# Substitutions in an antibody Fv against the Rieske iron-sulfur subunit

The target is the Rieske iron-sulfur subunit of the cytochrome bc1 complex. Its site combines short stretches of strand with neighboring loops, and the binder is an antibody Fv. All structures and binding outcomes described here come from computation rather than measurement.

Target sequence: MNARRRTVLAAGAAGAAALATGCGSSDGDGGGDATGTPPTSDGASPGAAGGVELARTADIPVGGGTVFKERKVVVTQPEEGEFKAFSAVCTHASCLVSTVSDGTINCPCHGSRYGITDAAVEAGPATRPLPAEQISVSGGAIRLT

Starting Fv: VH: QVQLQESGPGLVKPSETLSLTCTVSGFSLGNKDWHWVRQAPGKGLEWLGVIFGLEYTYYNTPFTSRLTISVDTSKNQFSLKLSSVTAADTAVYYCARTKGLAFLHWGQGTLVTVSS VL: EIVLTQSPDFQSVTPKEKVTITCRASQSVGKNLHWYQQKPDQSPKLLIKHASTLQSGIPSRFSGSGSGTDFTLTINSLEAEDAATYYCQQSQMNPWTFGQGTKLEIK

Predicted structure:
Amino acid sequence: MNARRRTVLAAGAAGAAALATGCGSSDGDGGGDATGTPPTSDGASPGAAGGVELARTADIPVGGGTVFKERKVVVTQPEEGEFKAFSAVCTHASCLVSTVSDGTINCPCHGSRYGITDAAVEAGPATRPLPAEQISVSGGAIRLT
Amino acid sequence: QVQLQESGPGLVKPSETLSLTCTVSGFSLGNKDWHWVRQAPGKGLEWLGVIFGLEYTYYNTPFTSRLTISVDTSKNQFSLKLSSVTAADTAVYYCARTKGLAFLHWGQGTLVTVSS
Amino acid sequence: EIVLTQSPDFQSVTPKEKVTITCRASQSVGKNLHWYQQKPDQSPKLLIKHASTLQSGIPSRFSGSGSGTDFTLTINSLEAEDAATYYCQQSQMNPWTFGQGTKLEIK
Repeated sequence: MNARRRTVLAAGAAGAAALATGCGSSDGDGGGDATGTPPTSDGASPGAAGGVELARTADIPVGGGTVFKERKVVVTQPEEGEFKAFSAVCTHASCLVSTVSDGTINCPCHGSRYGITDAAVEAGPATRPLPAEQISVSGGAIRLT
Repeated sequence: QVQLQESGPGLVKPSETLSLTCTVSGFSLGNKDWHWVRQAPGKGLEWLGVIFGLEYTYYNTPFTSRLTISVDTSKNQFSLKLSSVTAADTAVYYCARTKGLAFLHWGQGTLVTVSS
Repeated sequence: EIVLTQSPDFQSVTPKEKVTITCRASQSVGKNLHWYQQKPDQSPKLLIKHASTLQSGIPSRFSGSGSGTDFTLTINSLEAEDAATYYCQQSQMNPWTFGQGTKLEIK
């Protein structure tokens, strides 16, 4: 079974060697050969970084954003180096937003649009902003926390 | 410099399919919303629909069963097909692109006459 | 669907006078109301976006105001070249709609 995702599982593999760091990492499983495989990538424990990697910073257009449908999250970059994340679940009728263009996050079902800076409604029928999602950005990686 | 240009037959017979193409220069089709708007002779503007994200469409209610908007990225074109036309579909057809939810760029328009 | 009703349908106007055109929406469109000018045999041209923001390159005698359901396009000191048909358009909600148009002619 291939666990490949756009938001590369950093892996999944915590590897036995990872516990040699001594910080309570629990990796008794053998799923992580090199492993990036397991859902893991060797070299960094995703749990220690506070979440599942969604993307690289290079995957998010400046002045735009990228929708991650499997995680139901949209990540935006309003200014270079400034990353925001929001629920991709439209607040009107629970469709998923589909695109980010021209400064807005767009829902295809009824035409609702949300600003990339704060997810405020810019066109209806939605009336409430998209809820914020917590992310961390380090080492060129963006993780959902 | 953005240019949109409509092309297609100017005469279409009743019950047949009206087919138009908009050729876009100055932008790629991705990351933009692409619209069709028409204007019957002596009448106002009527929004037909939009394609965005290269595949997501929304059509104005009277046209949902007859209208198809599609893209051809290799030619940087988007197209309109309107089936089962009648004389009421005689109009100038415009392709248009929005910025900030307003129609900033328009094609020159092409008259399509539906007549026997 | 949101219906936009313009007033008047037609107006004959004298150069240098102030002209006011209104657009009323059947339900709130917030500030997602835009104004276009169309001269005979030409494509529409964007004048005002988001109720009151003048589009780049449009003369400052054009201005817009309003929010919600009631909107106004104003032409201060009309010029002969302003003879045209004017349309409001809402982008608040699909389907997008236009007003029926207001034709201005010069006396």

Numbering is sequential along each chain. Binder residues are labeled heavy or light; all others belong to the target.

In the starting model, heavy D33 and heavy L101 meet target R113, heavy CDR2 covers target S98, T99, P108 and H110, and the light chain lies along target E122 to P125. Each design is compared with the reference, the best design so far, beginning with this Fv.

## 1. Heavy D33E

Heavy D33, in CDR1, forms a salt bridge with target R113. With glutamate in its place, predicted binding is about the same, and the reference stands. The salt bridge persists, while heavy F52 gains contact with target T99 and light N94 gains a backbone hydrogen bond with target H110. Either acid appears able to reach the arginine.

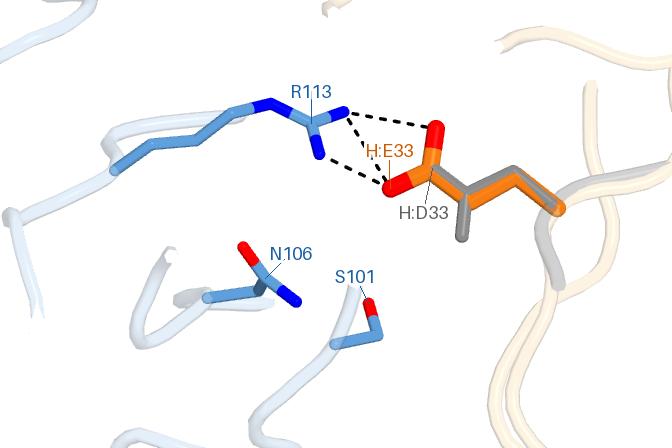
Heavy D33E, with the old side chain in gray, the new one in orange, and target S101, N106 and R113 in blue. These views use one predicted model apiece and draw its polar contacts as dashes; the text follows the consensus of the predictions, so the two can differ.

## 2. Heavy F52A and heavy L101A

Alanine replaces both heavy F52, which rests on target P108, and heavy L101, which lies against target R113. The design is predicted to bind much more weakly and is dropped. No reliable complex emerges. Lost packing surface is a likely cause, although the two substitutions cannot be separated.

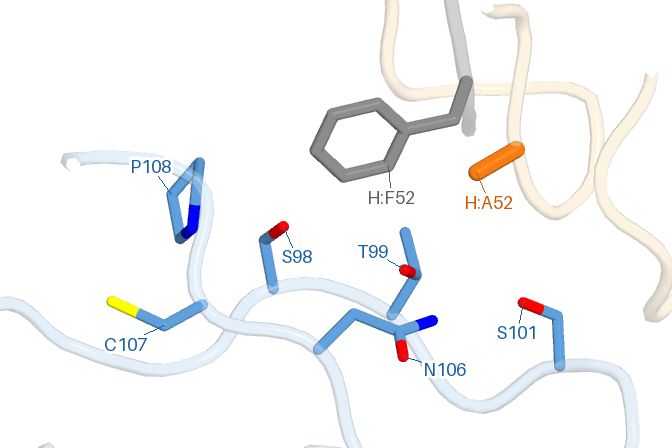
Heavy F52A near target T99, N106 and P108.

## 3. Light N94D

Light N94, in CDR3, only grazes target H110 and G111. Changing it to aspartate is computed to be strongly unfavorable, so the reference is kept. The variant cannot be placed with confidence. Since the two side chains are nearly the same shape, the added negative charge is the probable liability.

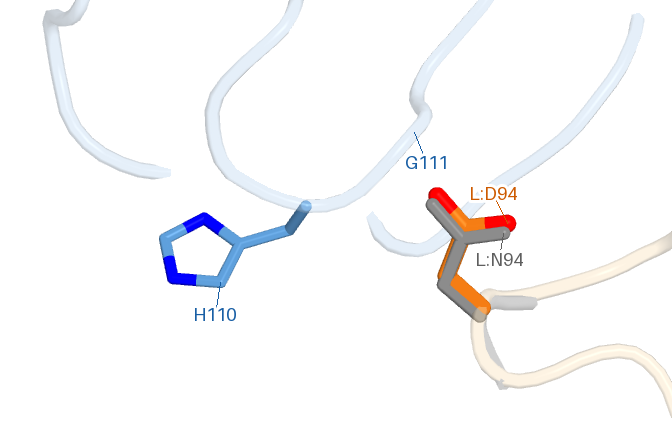
Light N94D beside target H110 and G111.

## 4. Heavy D33S

Serine replaces heavy D33, the salt-bridge partner of target R113. This Fv is predicted to bind far more weakly, and aspartate stays. The binding geometry is uncertain, but a short, neutral side chain cannot form the ion pair, which suggests that the pair anchors the interface.

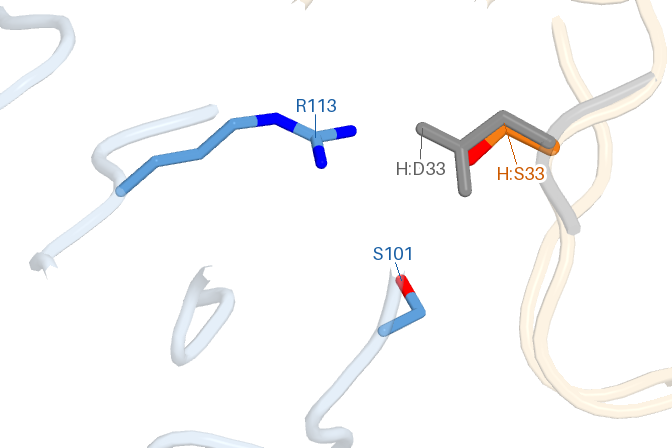
Heavy D33S with target S101 and R113.

## 5. Heavy Y58R

Heavy Y58, in CDR2, lies against target H110 and becomes arginine. The substitution is computed to be roughly neutral and is not carried forward. Arginine contacts target C109 and H110 and hydrogen-bonds to the C109 backbone, perhaps just compensating for the lost ring.

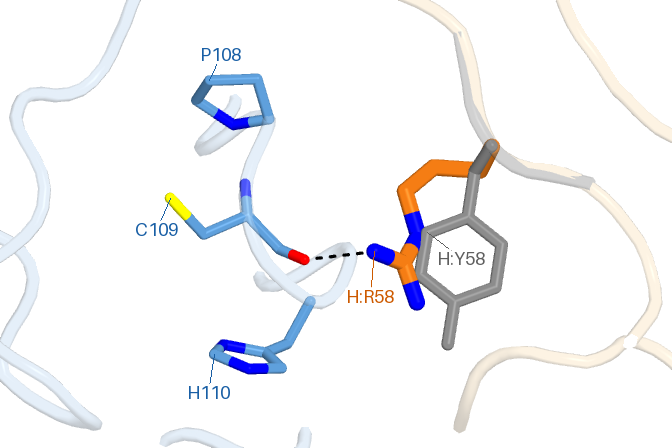
Heavy Y58R alongside target P108, C109 and H110.

## 6. Heavy L101E and light M93Y

These substitutions alter both CDR3 loops, where heavy L101 contacts target R113 and light M93 contacts target P125. Together they are computed to be highly unfavorable and are discarded. There is no dependable model of the new contacts. Glutamate might be repelled by nearby target E122, or tyrosine might crowd the proline, but neither effect is isolated.

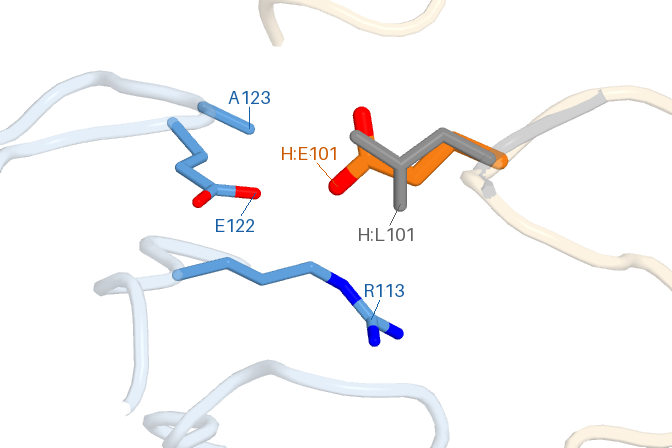
Heavy L101E near target R113, E122 and A123.

## 7. Heavy F52M and heavy Y58L

Two aromatic residues give way to nonaromatic hydrophobic ones: heavy F52, on target P108, and heavy Y58, on target H110. The design is predicted to bind more tightly and becomes the reference.

Both new side chains make only light contact, heavy M52 around target T99, N106, P108 and R113, and heavy L58 along target P108 to G111. The Fv shifts, and heavy D33 gains a hydrogen bond to target S101. Removing the rings may let the binder settle more favorably, though the credit belongs to the pair.

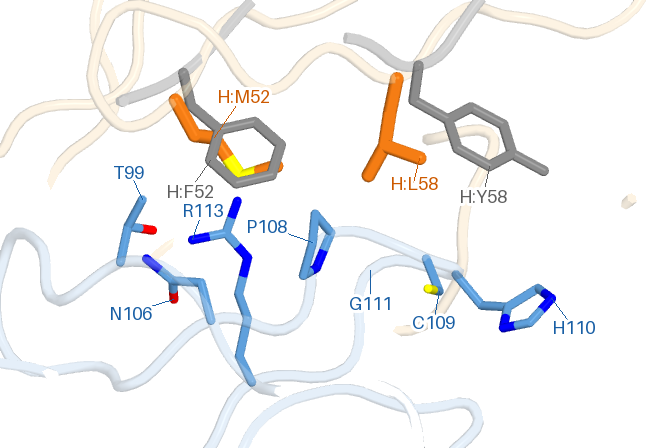
Heavy F52M and heavy Y58L with target T99, N106, P108, H110 and R113.

## 8. Heavy L58F and heavy L101I

Heavy L58, which skims target P108 to G111, becomes phenylalanine, and heavy L101, against target R113, becomes isoleucine. The pair is computed to be unfavorable and is not retained.

Phenylalanine contacts target C109, and isoleucine stays on R113. The Fv moves, gaining contacts that include a salt bridge from heavy E55 to target K69. However, heavy D33 loses its hydrogen bond to target S101, heavy Y56 its packing on T99, and heavy R97 its salt bridge with D102. These losses may outweigh the gains.

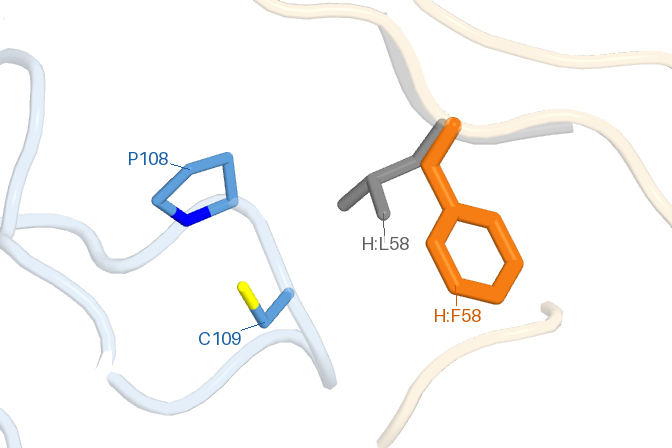
Heavy L58F beside target P108 and C109.

## 9. Heavy D33Q

Glutamine replaces heavy D33, which now engages both target S101 and R113. The variant is predicted to bind more weakly, leaving the reference unchanged. In a shifted complex, glutamine hydrogen-bonds to both partners, but the salt bridge is gone. Given that the similarly sized glutamate is tolerated, charge seems to be what matters here.

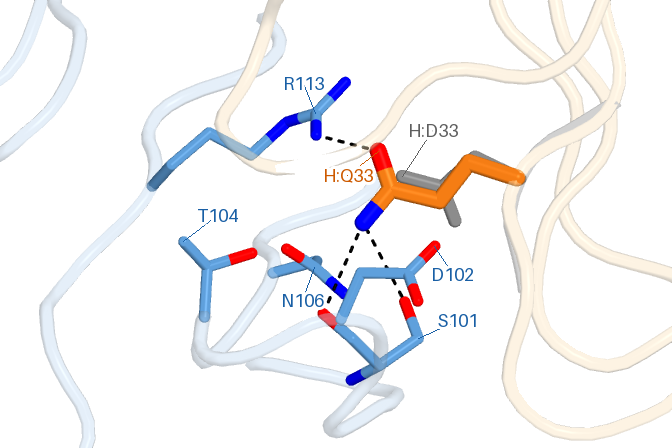
Heavy D33Q among target S101, D102, N106 and R113.

## 10. Heavy Y56W and light Q92H

Heavy Y56 hydrogen-bonds to target K69 and covers S98, T99 and P108, while light Q92 shares a backbone hydrogen bond with target G124. With tryptophan and histidine at these respective positions, the design is predicted to bind more weakly and is set aside.

Histidine preserves the backbone bond, and tryptophan keeps the packing but loses the bond to K69. A larger ring may suit this partly polar patch poorly, although the histidine could also contribute.

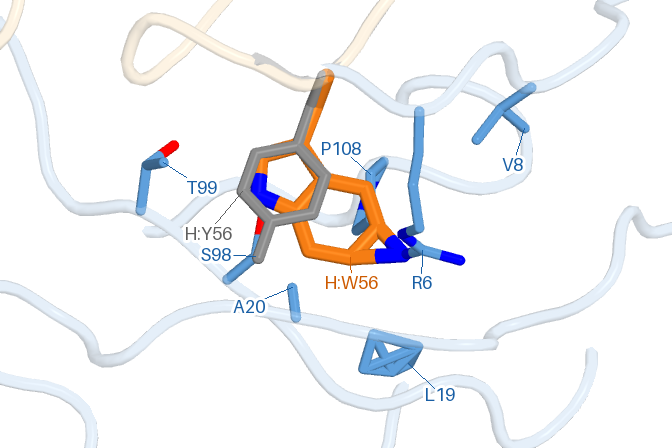
Heavy Y56W near target S98, T99 and P108.

## 11. Heavy T98N and light N94D

Heavy T98, marginally in contact with target D102, becomes asparagine. Light N94, which in this reference hydrogen-bonds to the target H110 backbone, becomes aspartate. The combination is computed to be unfavorable, and neither is kept.

The Fv shifts, with heavy N98 brushing target D102 and R113, and light D94 losing the hydrogen bond. Aspartate lacks the amide's donor group and is also unfavorable alone in design 3, making it the likelier cause.

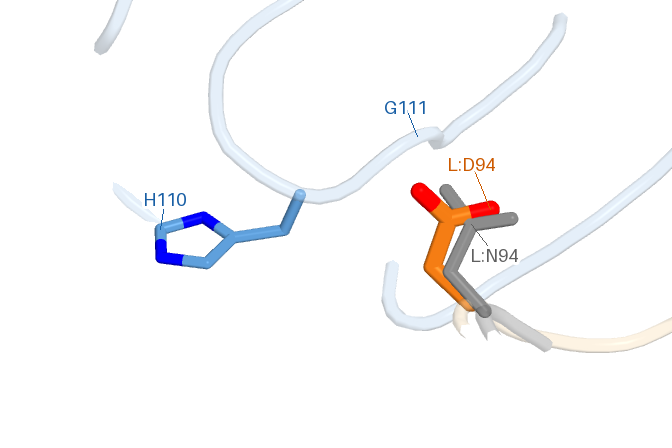
Light N94D with target H110 and G111.

## 12. Heavy Y56D

Aspartate replaces heavy Y56, whose ring spans target S98, T99 and P108 and which hydrogen-bonds to K69. This design is predicted to bind more tightly and is the new reference.

The K69 bond is lost, but aspartate hydrogen-bonds to target S98, T99 and the T99 backbone while still packing against T99 and P108. A compact carboxylate probably suits this cluster of donors better than a ring does. Elsewhere, heavy M52 meets target N106 and heavy N31 gains a backbone hydrogen bond with target D102. There are apparent costs too: D102 loses its salt bridge with heavy R97 and sits near the like charge of heavy D33.

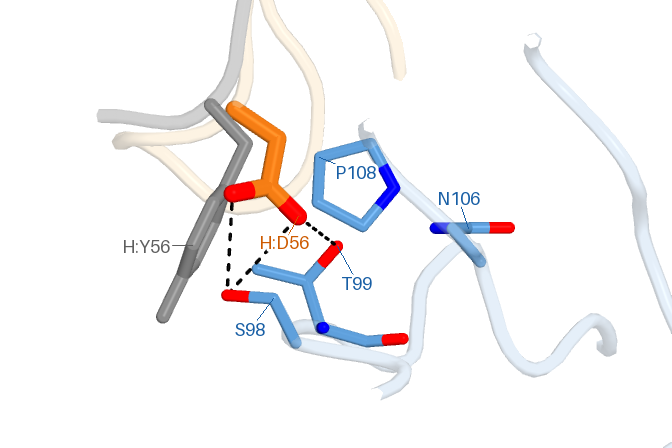
Heavy Y56D with target S98, T99, N106 and P108.

## 13. Heavy L101N

Heavy L101, packed against target R113, becomes asparagine. The substitution is computed to be unfavorable, so leucine remains. Asparagine makes only glancing contact with target D102, R113, E122 and A123. It is probably too short and polar to cover the arginine as leucine does.

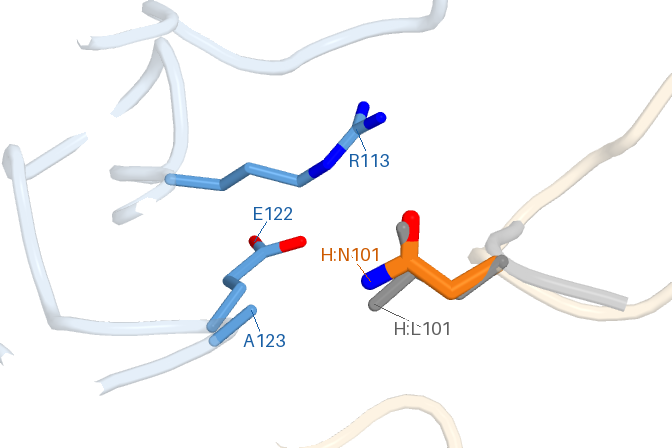
Heavy L101N beside target R113, E122 and A123.

## 14. Heavy D56I and heavy K99Y

Isoleucine replaces heavy D56, the hydrogen-bond partner of target S98 and T99, and tyrosine replaces heavy K99, at the fringe of target D102. The design is predicted to bind more weakly and is not adopted.

Isoleucine packs against target T99, N106 and P108 without hydrogen bonds, and tyrosine remains peripheral. The Fv moves, rearranging its contacts with D102. Loss of the polar network is the simplest explanation, though a tyrosine effect cannot be excluded.

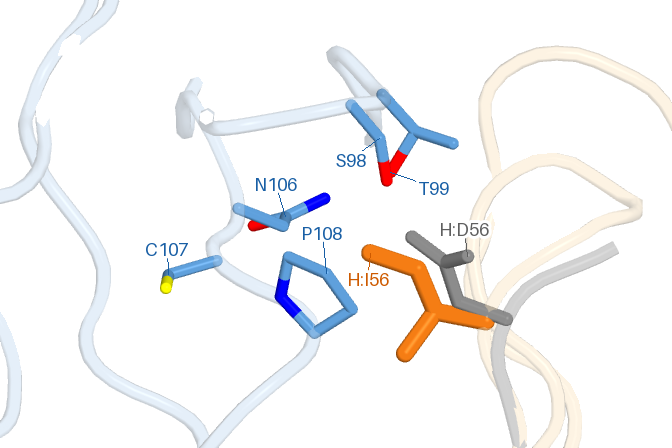
Heavy D56I near target S98, T99, N106 and P108.

## 15. Light N94S

Light N94, here only in loose contact with target H110 and G111, becomes serine. Predicted binding is essentially unchanged, and the reference holds. The complex shifts, with serine just reaching H110. The amide thus seems dispensable, which supports charge as the problem with aspartate.

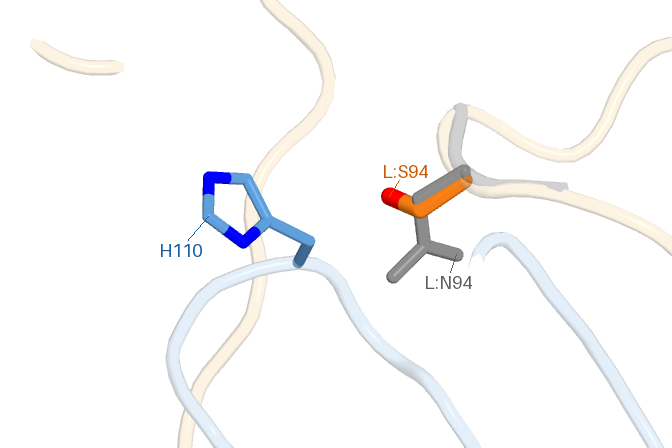
Light N94S next to target H110.

## 16. Heavy L101Q

Glutamine takes the place of heavy L101 against target R113. The design is predicted to bind about as tightly as the reference, which is retained. Glutamine maintains the packing and adds a hydrogen bond to the target E122 backbone. Its extra methylene may supply the reach that asparagine lacks.

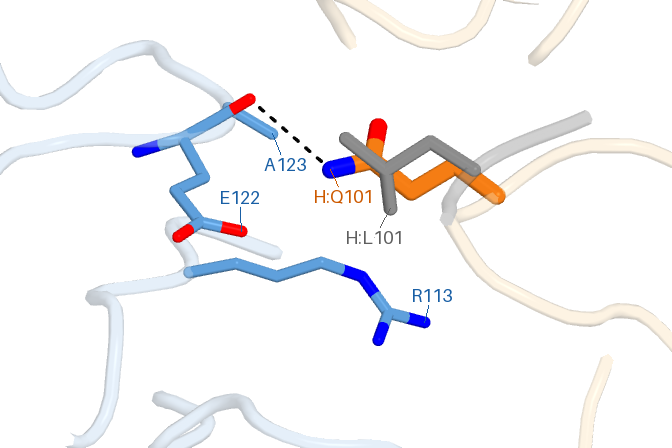
Heavy L101Q with target R113, E122 and A123.

## 17. Heavy L58Y and light M93S

Heavy L58, lightly touching target P108, C109 and G111, reverts to tyrosine, while light M93, lying on target G124 and P125, becomes serine. The pair is computed to be unfavorable and is dropped.

Tyrosine regains target H110, but the Fv shifts and heavy D56 loses its packing on target P108. Serine scarcely reaches G124 and no longer contacts P125. Either the restored ring or the shortened side chain could be responsible.

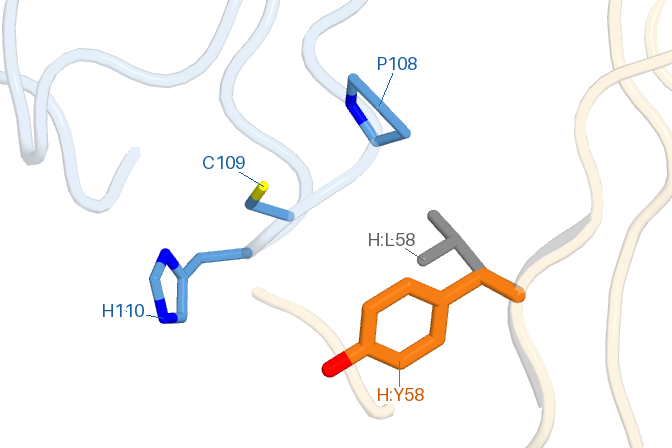
Heavy L58Y alongside target P108, C109 and H110.

## The resulting Fv

Design 12 is the best overall. It carries heavy F52M, heavy Y56D and heavy Y58L with an unchanged light chain, and it is predicted to bind much more tightly than the starting Fv, with a confidently modeled interface.

Final Fv: VH: QVQLQESGPGLVKPSETLSLTCTVSGFSLGNKDWHWVRQAPGKGLEWLGVIMGLEDTLYNTPFTSRLTISVDTSKNQFSLKLSSVTAADTAVYYCARTKGLAFLHWGQGTLVTVSS VL: EIVLTQSPDFQSVTPKEKVTITCRASQSVGKNLHWYQQKPDQSPKLLIKHASTLQSGIPSRFSGSGSGTDFTLTINSLEAEDAATYYCQQSQMNPWTFGQGTKLEIK

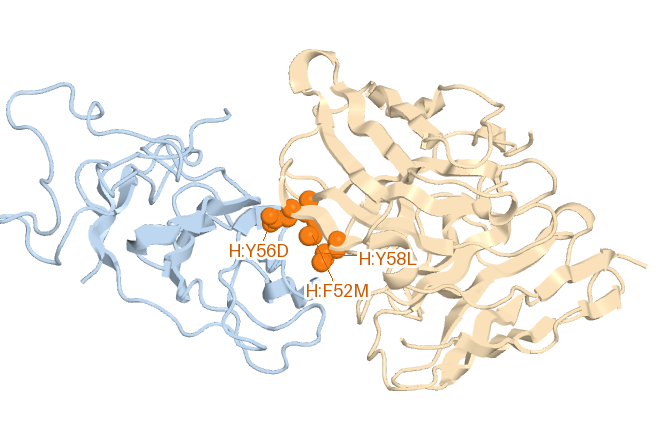
The final complex, with the target in pale blue, the binder in pale orange, and the side chains that differ from the start as orange spheres.

## What this target wants from a binder

The predictions favor two acidic anchors. Heavy position 33 needs a carboxylate to pair with target R113, and heavy position 56 does best with aspartate, which hydrogen-bonds to target S98 and T99. Heavy position 101 needs a side chain that can lie along R113, such as leucine or glutamine. Near target N106 to G111, methionine and leucine at heavy positions 52 and 58 are jointly preferred to the original aromatics.

Hydrogen bonds to the target backbone complete the interface, from heavy N31 to D102, light N32 to E122 and light Q92 to G124, along with one from the heavy G100 backbone to D102. Light M93 covers target G124 and P125 and seems worth keeping, although it is only ever changed alongside another residue. Light position 94 accepts neutral asparagine or serine.

The predictions argue against neutralizing heavy D33, placing asparagine at heavy position 101, or putting aspartate at light position 94. More tentatively, since the evidence comes from paired substitutions, they disfavor bulky hydrophobic residues at heavy position 56, a restored ring at heavy position 58, and alanine or glutamate at heavy position 101.